The starting design was a 69-residue minibinder that lay with two helices against a lytic transglycosylase from Eikenella.

Target sequence: MKRPLPLLAALFLLTACQKDAAMPTATSSPTPPKTNEEILAAAEEHLAAYRYFDAAAWAYELKQRGVALPPRLQAVLDEERYNPAAPICTGSIYHLQPQQLARVQSLAEHGDRAAAHRLWQYYTFSAPNRDTAEGQAAADYWVKQAGEPE

Starting design: SLSWLDLYEIFLKNAGNIKSIEKDEDEEGRVSLYIKFKDGSELTVDQDDPDQRILFEMYLILYKKMKRR

Folding the sequences together gives this model.
């Protein structure tokens, strides 16, 4: 045993969509709090990458701090119906609503590499896509379209 | 809490640079993933570490995808 046993039974009672375990153990490098400017930049970066759930999560934090949201961030916050109490898992993080998927797909088809990379995320991590041959083939296709020229 | 976002940012920063993922299971059945990156850096992610739960799940999905091929 190289590590103290965490609350293993409690962790295994939690599914992938359960709340984060709330207690980081004593690591040597806690992350410093982000400034409002850093949070805004993160939200805009996620939005530019078509990561709507992530953008909504950062936008929600700005709203809780009383920071006015740019209209595009307010729109994505509303569209995602972000709920900080909801369980978080890879399936919810990488999901695309049907309208979002259609928009991202159209952009990727017209050469938008960020959109292509975003589709790779969608097909790789979201259920049921990650477990079907069709989803896996789509992930393989879109990562090639998103890849760097070499 | 924003802790999951911080862990997710680590994953996003490094996801495009993965060279390999190896899975190891100890005597108690606990899984660890060893990620080697193209720049030579390495990361270990443990199933039992509650702070790494989301990160472990993401790398496990990528590991399974790599092994299917």
């Amino acid at each position: 045993m190289k590590r103290p046993l965490p609350l293993l039974a409690a962790l295994f009672l939690l599914t992938a969509c359960q709340k984060d375990a709330a207690m980081p153990t004593a690591t040597s490098s806690p992350t410093p709090p982000k400034t409002n400017e850093e949070i805004l930049a993160a939200a805009e970066e996620h939005l530019a990458a078509y990561r709507y759930f992530d953008a909504a999560a950062w936008a929600y934090e700005l709203k809780q701090r009383g920071v006015a949201l740019p209209p595009r961030l307010q729109a994505v916050l509303d569209e995602e119906r972000y709920n900080p109490a909801a369980p978080i898992c890879t399936g919810s993080i990488y999901h695309l609503q049907p309208q979002q998927l259609a928009r991202v797909q159209s952009l990727a088809e017209h050469g938008d590499r960020a959109a292509a990379h975003r589709l790779w995320q969608y097909y790789t991590f979201s259920a049921p896509n990650r477990d079907t041959a069709e989803g896996q083939a789509a992930a393989d296709y879109w990562v090639k379209q998103a890849g760097e020229p070499e | 809490s924003l802790s999951w976002l911080d862990l997710y940012e680590i994953f996003l920063k490094n996801a495009g640079n993965i060279k390999s993922i190896e899975k190891d299971e100890d005597e108690e059945g606990r899984v660890s993933l060893y990620i080697k990156f193209k720049d030579g850096s390495e990361l270990t992610v443990d199933q039992d570490d509650p702070d790494q739960r989301i990160l472990f799940e993401m790398y496990l999905i990528l590991y399974k995808k790599m092994k299917r091929r």

On the binder's first helix, W4 sat against target F53, A57, I88 and I93, L5 against A57 and W58, and Y8 hydrogen-bonded to D54. On the second, binder E57 and M58 met target T90, while I61 and L62 rested on F125. Binder R53 and K65 formed salt bridges with target D20 and D140. All structures and effects described here were computed, and none was confirmed by experiment.

The L62F mutant ranked worse than the starting design. Leucine had rested on target F125, but with phenylalanine the binder could not be placed reliably. The rigid ring may have been too bulky for that spot.

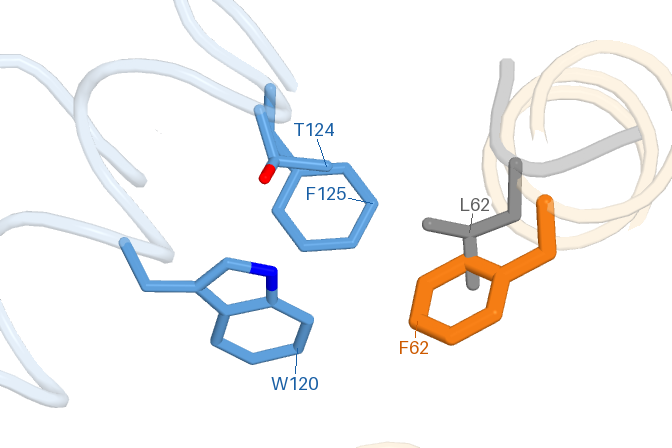
L62F near target W120, T124 and F125, with the old side chain gray, the new one orange and target residues blue. The close-ups each come from a single predicted structure, whose polar contacts are dashed; the text counts only contacts that most of the models share.

S3H left the ranking essentially unchanged. Serine, in the loop before the first helix, had no lasting target contact, and histidine only grazed target W58. The binder shifted and its D6 gained a salt bridge to target K34, without net benefit.

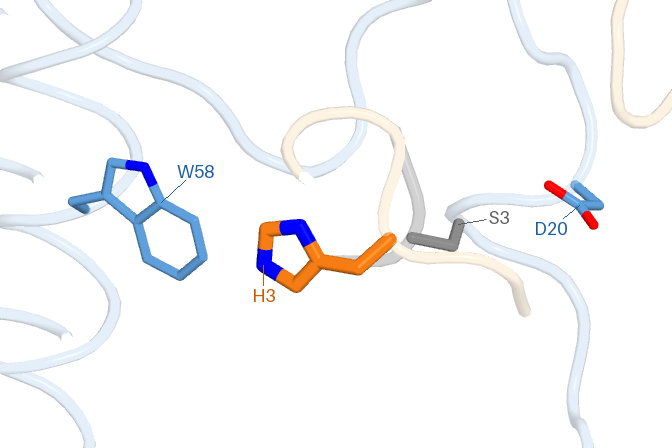
S3H beside target D20 and W58.

With Q52R, predicted binding stayed about the same. Neither side chain at this second-helix position engaged the target consistently, so the added charge had no partner. The binder moved, and its E9 picked up a hydrogen bond to target W58.

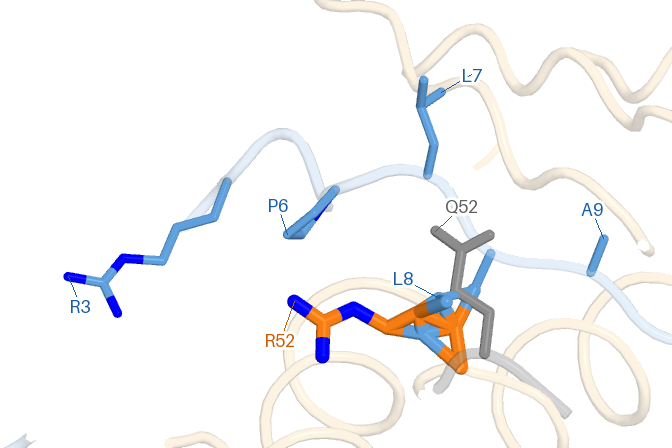
Q52R with target R3, P6, L7, L8 and A9.

D49F was a poorer predicted binder. The loop aspartate had made no stable target contact, yet the mutant had no dependable placement. Lost contacts could not explain this; perhaps aspartate supported the turn into the second helix.

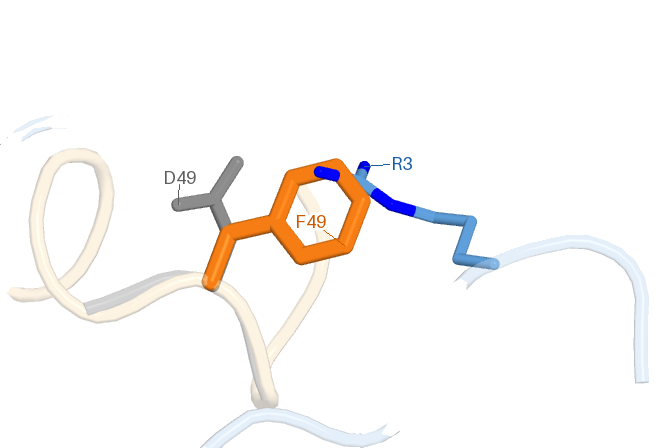
D49F laid onto the earlier design's pose, near target R3.

The modelled interface improved with Y8S/I54L, which became the working design. Serine kept the hydrogen bond to target D54 while giving up tyrosine's packing against D54, I93 and Y94. On the second helix, isoleucine had only brushed target I88 and I93, whereas leucine settled against both and C89. As the binder shifted, its W4 reached target D54 and its M58 reached F125. A smaller residue at 8 and a differently branched one at 54 may have let the helices seat better, but their contributions were not separated.

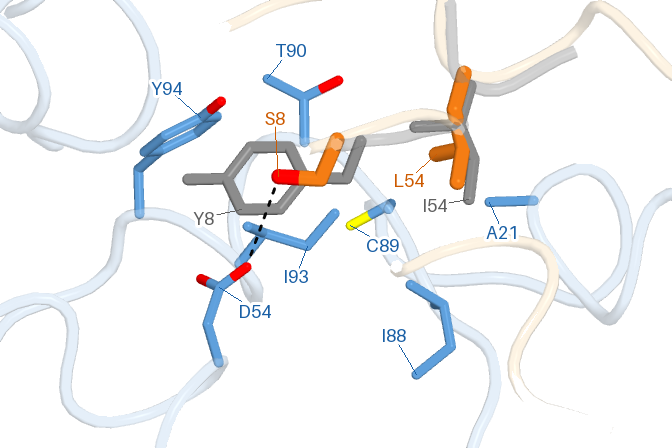
Y8S/I54L among target D54, I88, C89, I93 and Y94.

M58L ranked level with the working design. Leucine covered target T90, Y94 and F125 as methionine had, suggesting that either nonpolar chain suited this patch. The binder moved, its I61 gaining target R130 and its L54 losing C89.

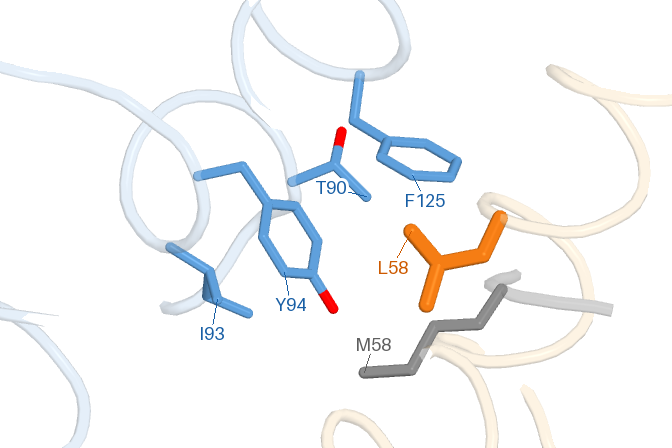
M58L against target T90, Y94 and F125.

Predicted binding was also little changed by L5K. Lysine lost leucine's contact with target D54 but still lay against A57 and W58, presumably through its hydrocarbon stem. Binder E9 gained a hydrogen bond to target W58, and binder R53 met target Q18.

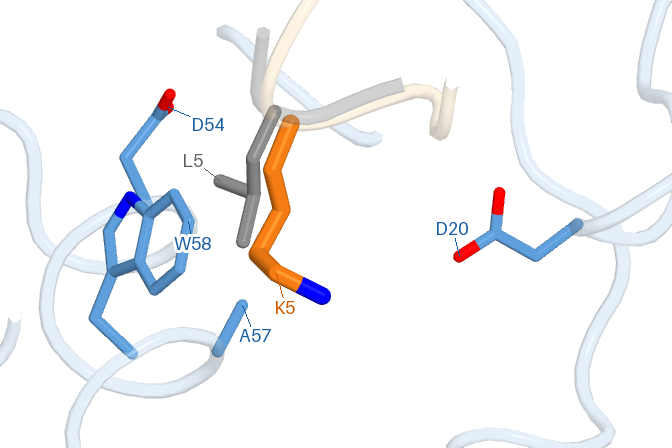
L5K beside target D54, A57 and W58.

R53E made no appreciable difference to the ranking. It traded a salt bridge with target D20 for a like charge nearby, and binder M58 lost target F125. Tolerance of this charge reversal suggested that the bridge contributed little.

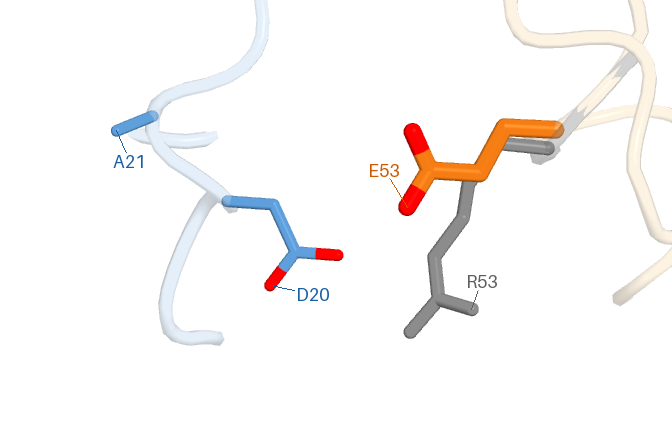
R53E near target D20 and A21.

L5G/D51S ranked worse. Binder L5 had contacted target D54, A57 and W58, while D51, early in the second helix, had no regular partner. The mutant's position on the target was uncertain. Glycine removes a side chain and tends to loosen helices, a plausible cause, although D51S could also have contributed.

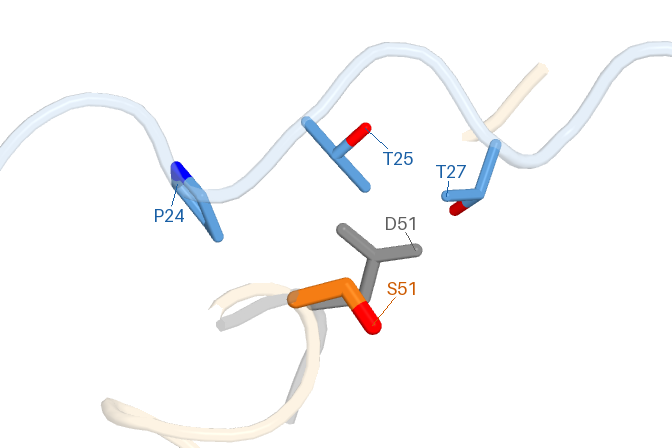
D51S from L5G/D51S, laid onto the earlier design's pose near target P24, T25 and T27.

For R68K, the modelled interface held roughly steady. Arginine in the binder's tail had leaned on target Q136, which lysine scarcely reached. That peripheral packing appeared to matter little.

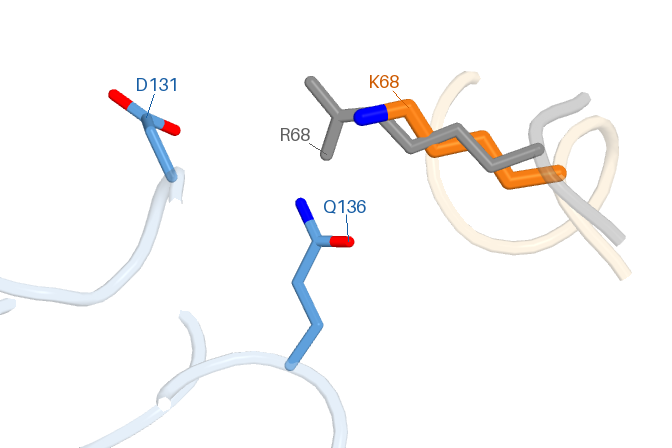
R68K near target D131 and Q136.

Predicted binding was weaker for L5F/R53L. Phenylalanine retained target A57 and W58 but not D54, and leucine at 53 exchanged the salt bridge to target D20 for packing against M23. The binder shifted, and its S8 lost the hydrogen bond to target D54. The larger ring may have displaced the first helix, though this mutant alone could not assign the cause.

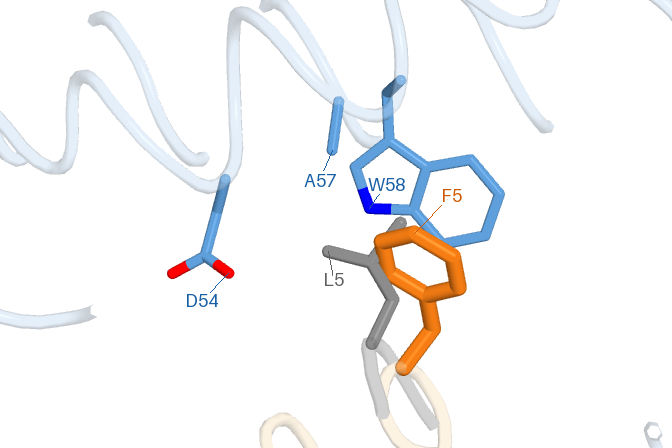
L5F from L5F/R53L, beside target D54, A57 and W58.

R53L alone ranked about the same as the working design. Leucine made only glancing contact with target D20, and binder E9 gained a hydrogen bond to target H46. The salt bridge again looked dispensable, which pointed to L5F, alone or in combination, as the liability in the preceding mutant.

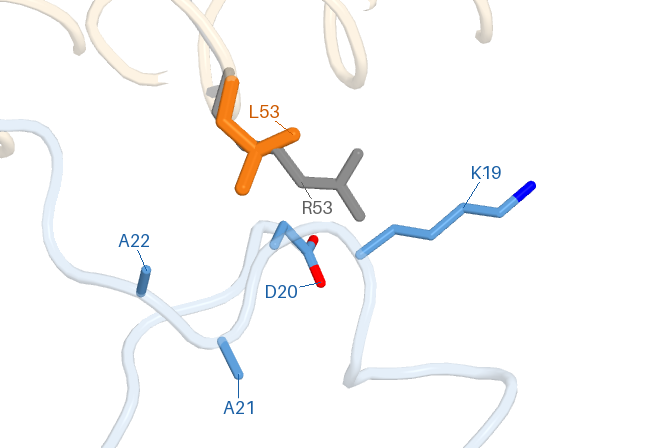
R53L near target K19, D20, A21 and A22.

The modelled interface deteriorated with L54V. Leucine had fitted against target I88, C89 and I93, but valine merely skimmed I88, T90 and I93, and binder M58 lost target F125. Like the original isoleucine, valine branches close to the backbone, and it apparently lacked the reach for this hydrophobic patch.

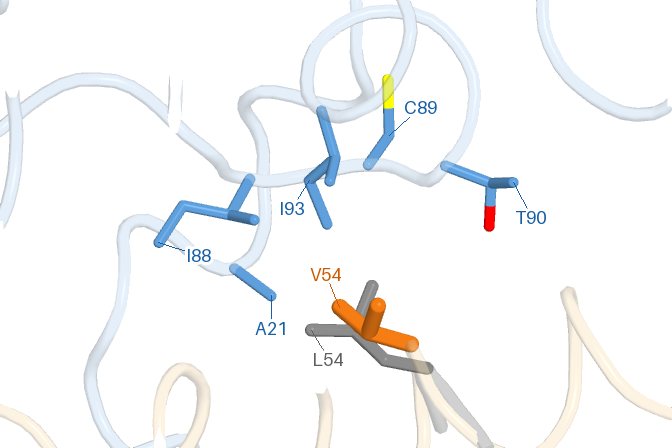
L54V facing target I88, C89, T90 and I93.

E9M/D51Y was a poorer predicted binder. Glutamate had lightly touched target K34, A42, H46 and W58, whereas methionine lay against A42 and H46. Position 51 still had no consistent partner. The binder shifted, its D6 gaining a salt bridge to target K34 and its W4 losing target D54. The added packing did not yield a net gain, and neither replacement could be singled out.

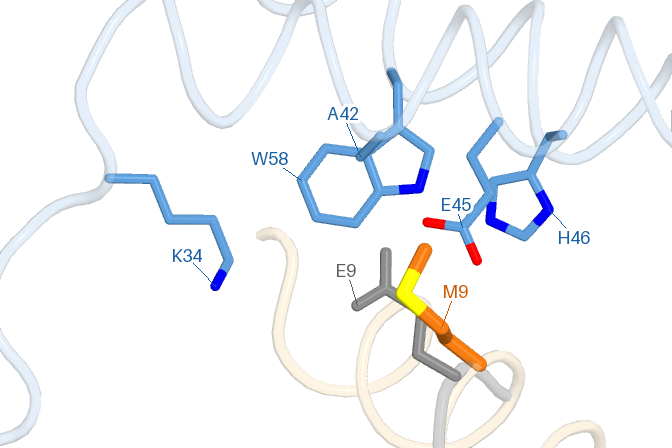
E9M from E9M/D51Y, among target K34, A42, H46 and W58.

Predicted binding was stronger with K65R, and it joined the working design. Both side chains, late in the second helix, formed a salt bridge with target D140, and binder I61 now also contacted target R130. Arginine's longer reach and broad charged group may have met the carboxylate with better geometry.

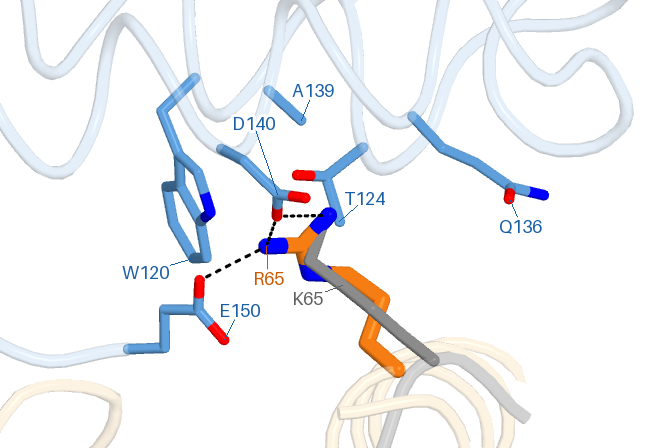
K65R near target W120, T124, Q136 and D140.

L5P ranked better and was carried forward too. Leucine had spanned target D54, A57 and W58, while proline touched only W58. The binder shifted: its W4 gave up packing on target D54 and A57 but hydrogen-bonded to D54, and its L54 lost target C89. Proline is often tolerated in a helix's first turn, and its compact, rigid ring may have positioned W4 for that bond.

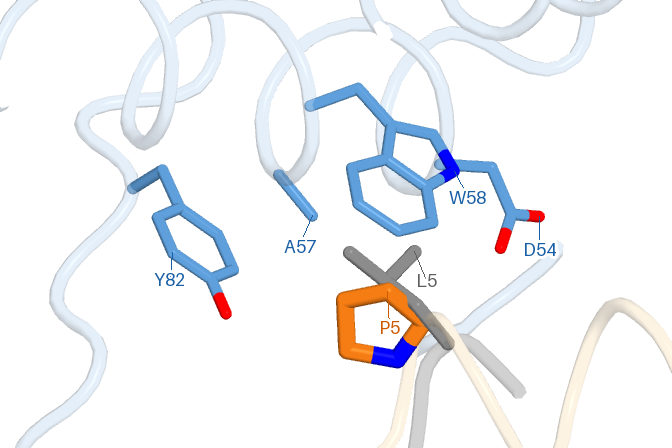
L5P beside target D54, A57, W58 and Y82.

K36T ranked far worse, although neither residue at this position on the binder's second strand held a target contact. The binder shifted, and its R65 swapped the salt bridge to target D140 for hydrogen bonds to the backbone of Y123 and R130. Binder I61 lost target R130, while binder L54 regained target C89. The effect was presumably indirect, through the binder's own fold.

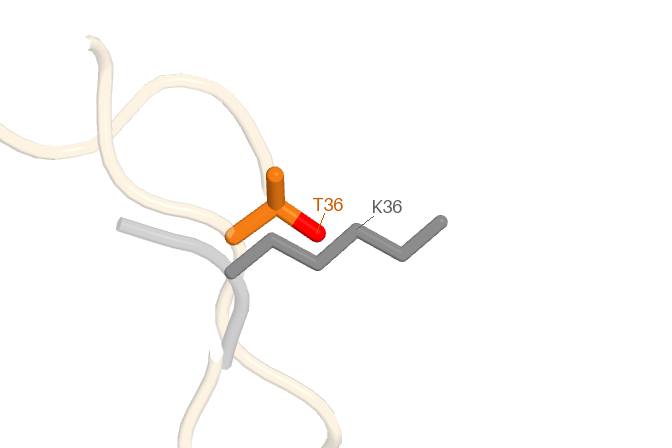
K36T, with no target residue close enough to be drawn.

Repeated on the current working design, L62F gave much weaker predicted binding. Leucine now nestled against target W120 as well as F125, and phenylalanine again left the binder without a reliable placement. Both results suggested too little room for another ring beside these aromatics.

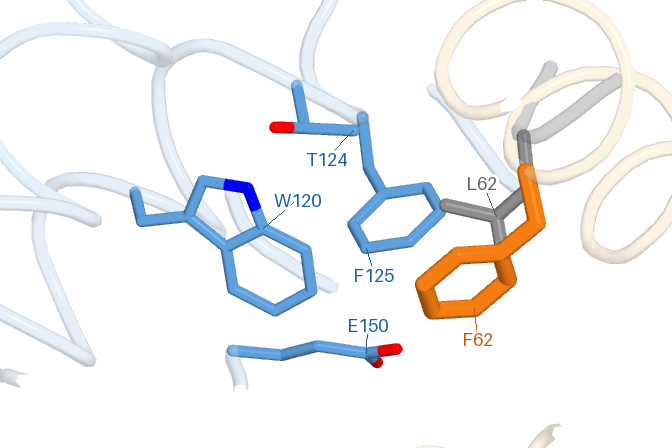
L62F beside target W120, T124 and F125.

The best design overall carried L5P/Y8S/I54L/K65R. It ranked far better than the start, and its interface was predicted with confidence.

Final design: SLSWPDLSEIFLKNAGNIKSIEKDEDEEGRVSLYIKFKDGSELTVDQDDPDQRLLFEMYLILYKRMKRR

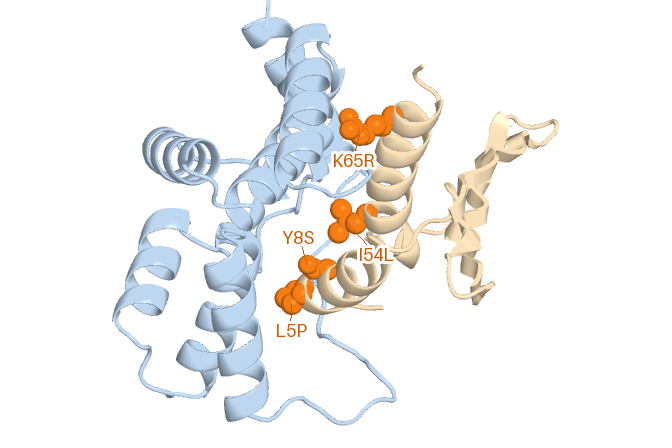
The final complex, with the target pale blue, the binder pale orange and side chains that differ from the start as orange spheres.

For this target, the predictions favored nonpolar side chains of well-matched size along the binder's second helix: leucine at 54 against target I88, methionine or leucine at 58 over T90, Y94 and F125, and leucine at 62 against W120 and F125. Arginine at 65 was preferred to lysine opposite target D140. On the first helix, they favored proline at 5 against target W58 and, at least together with L54, a small serine at 8 bonding to target D54. Binder W4 lay against target F53, I88 and I93 and bonded to D54, while binder F11 and I61 helped cover target F125, though none of these was varied.

Binder positions 3, 52, 53 and 68 tolerated the replacements tried. The predictions argued against phenylalanine at 62, valine at 54 and, less certainly, glycine or phenylalanine at 5. They also favored keeping binder K36 and D49, whose replacement was costly even though neither held a steady contact with the target.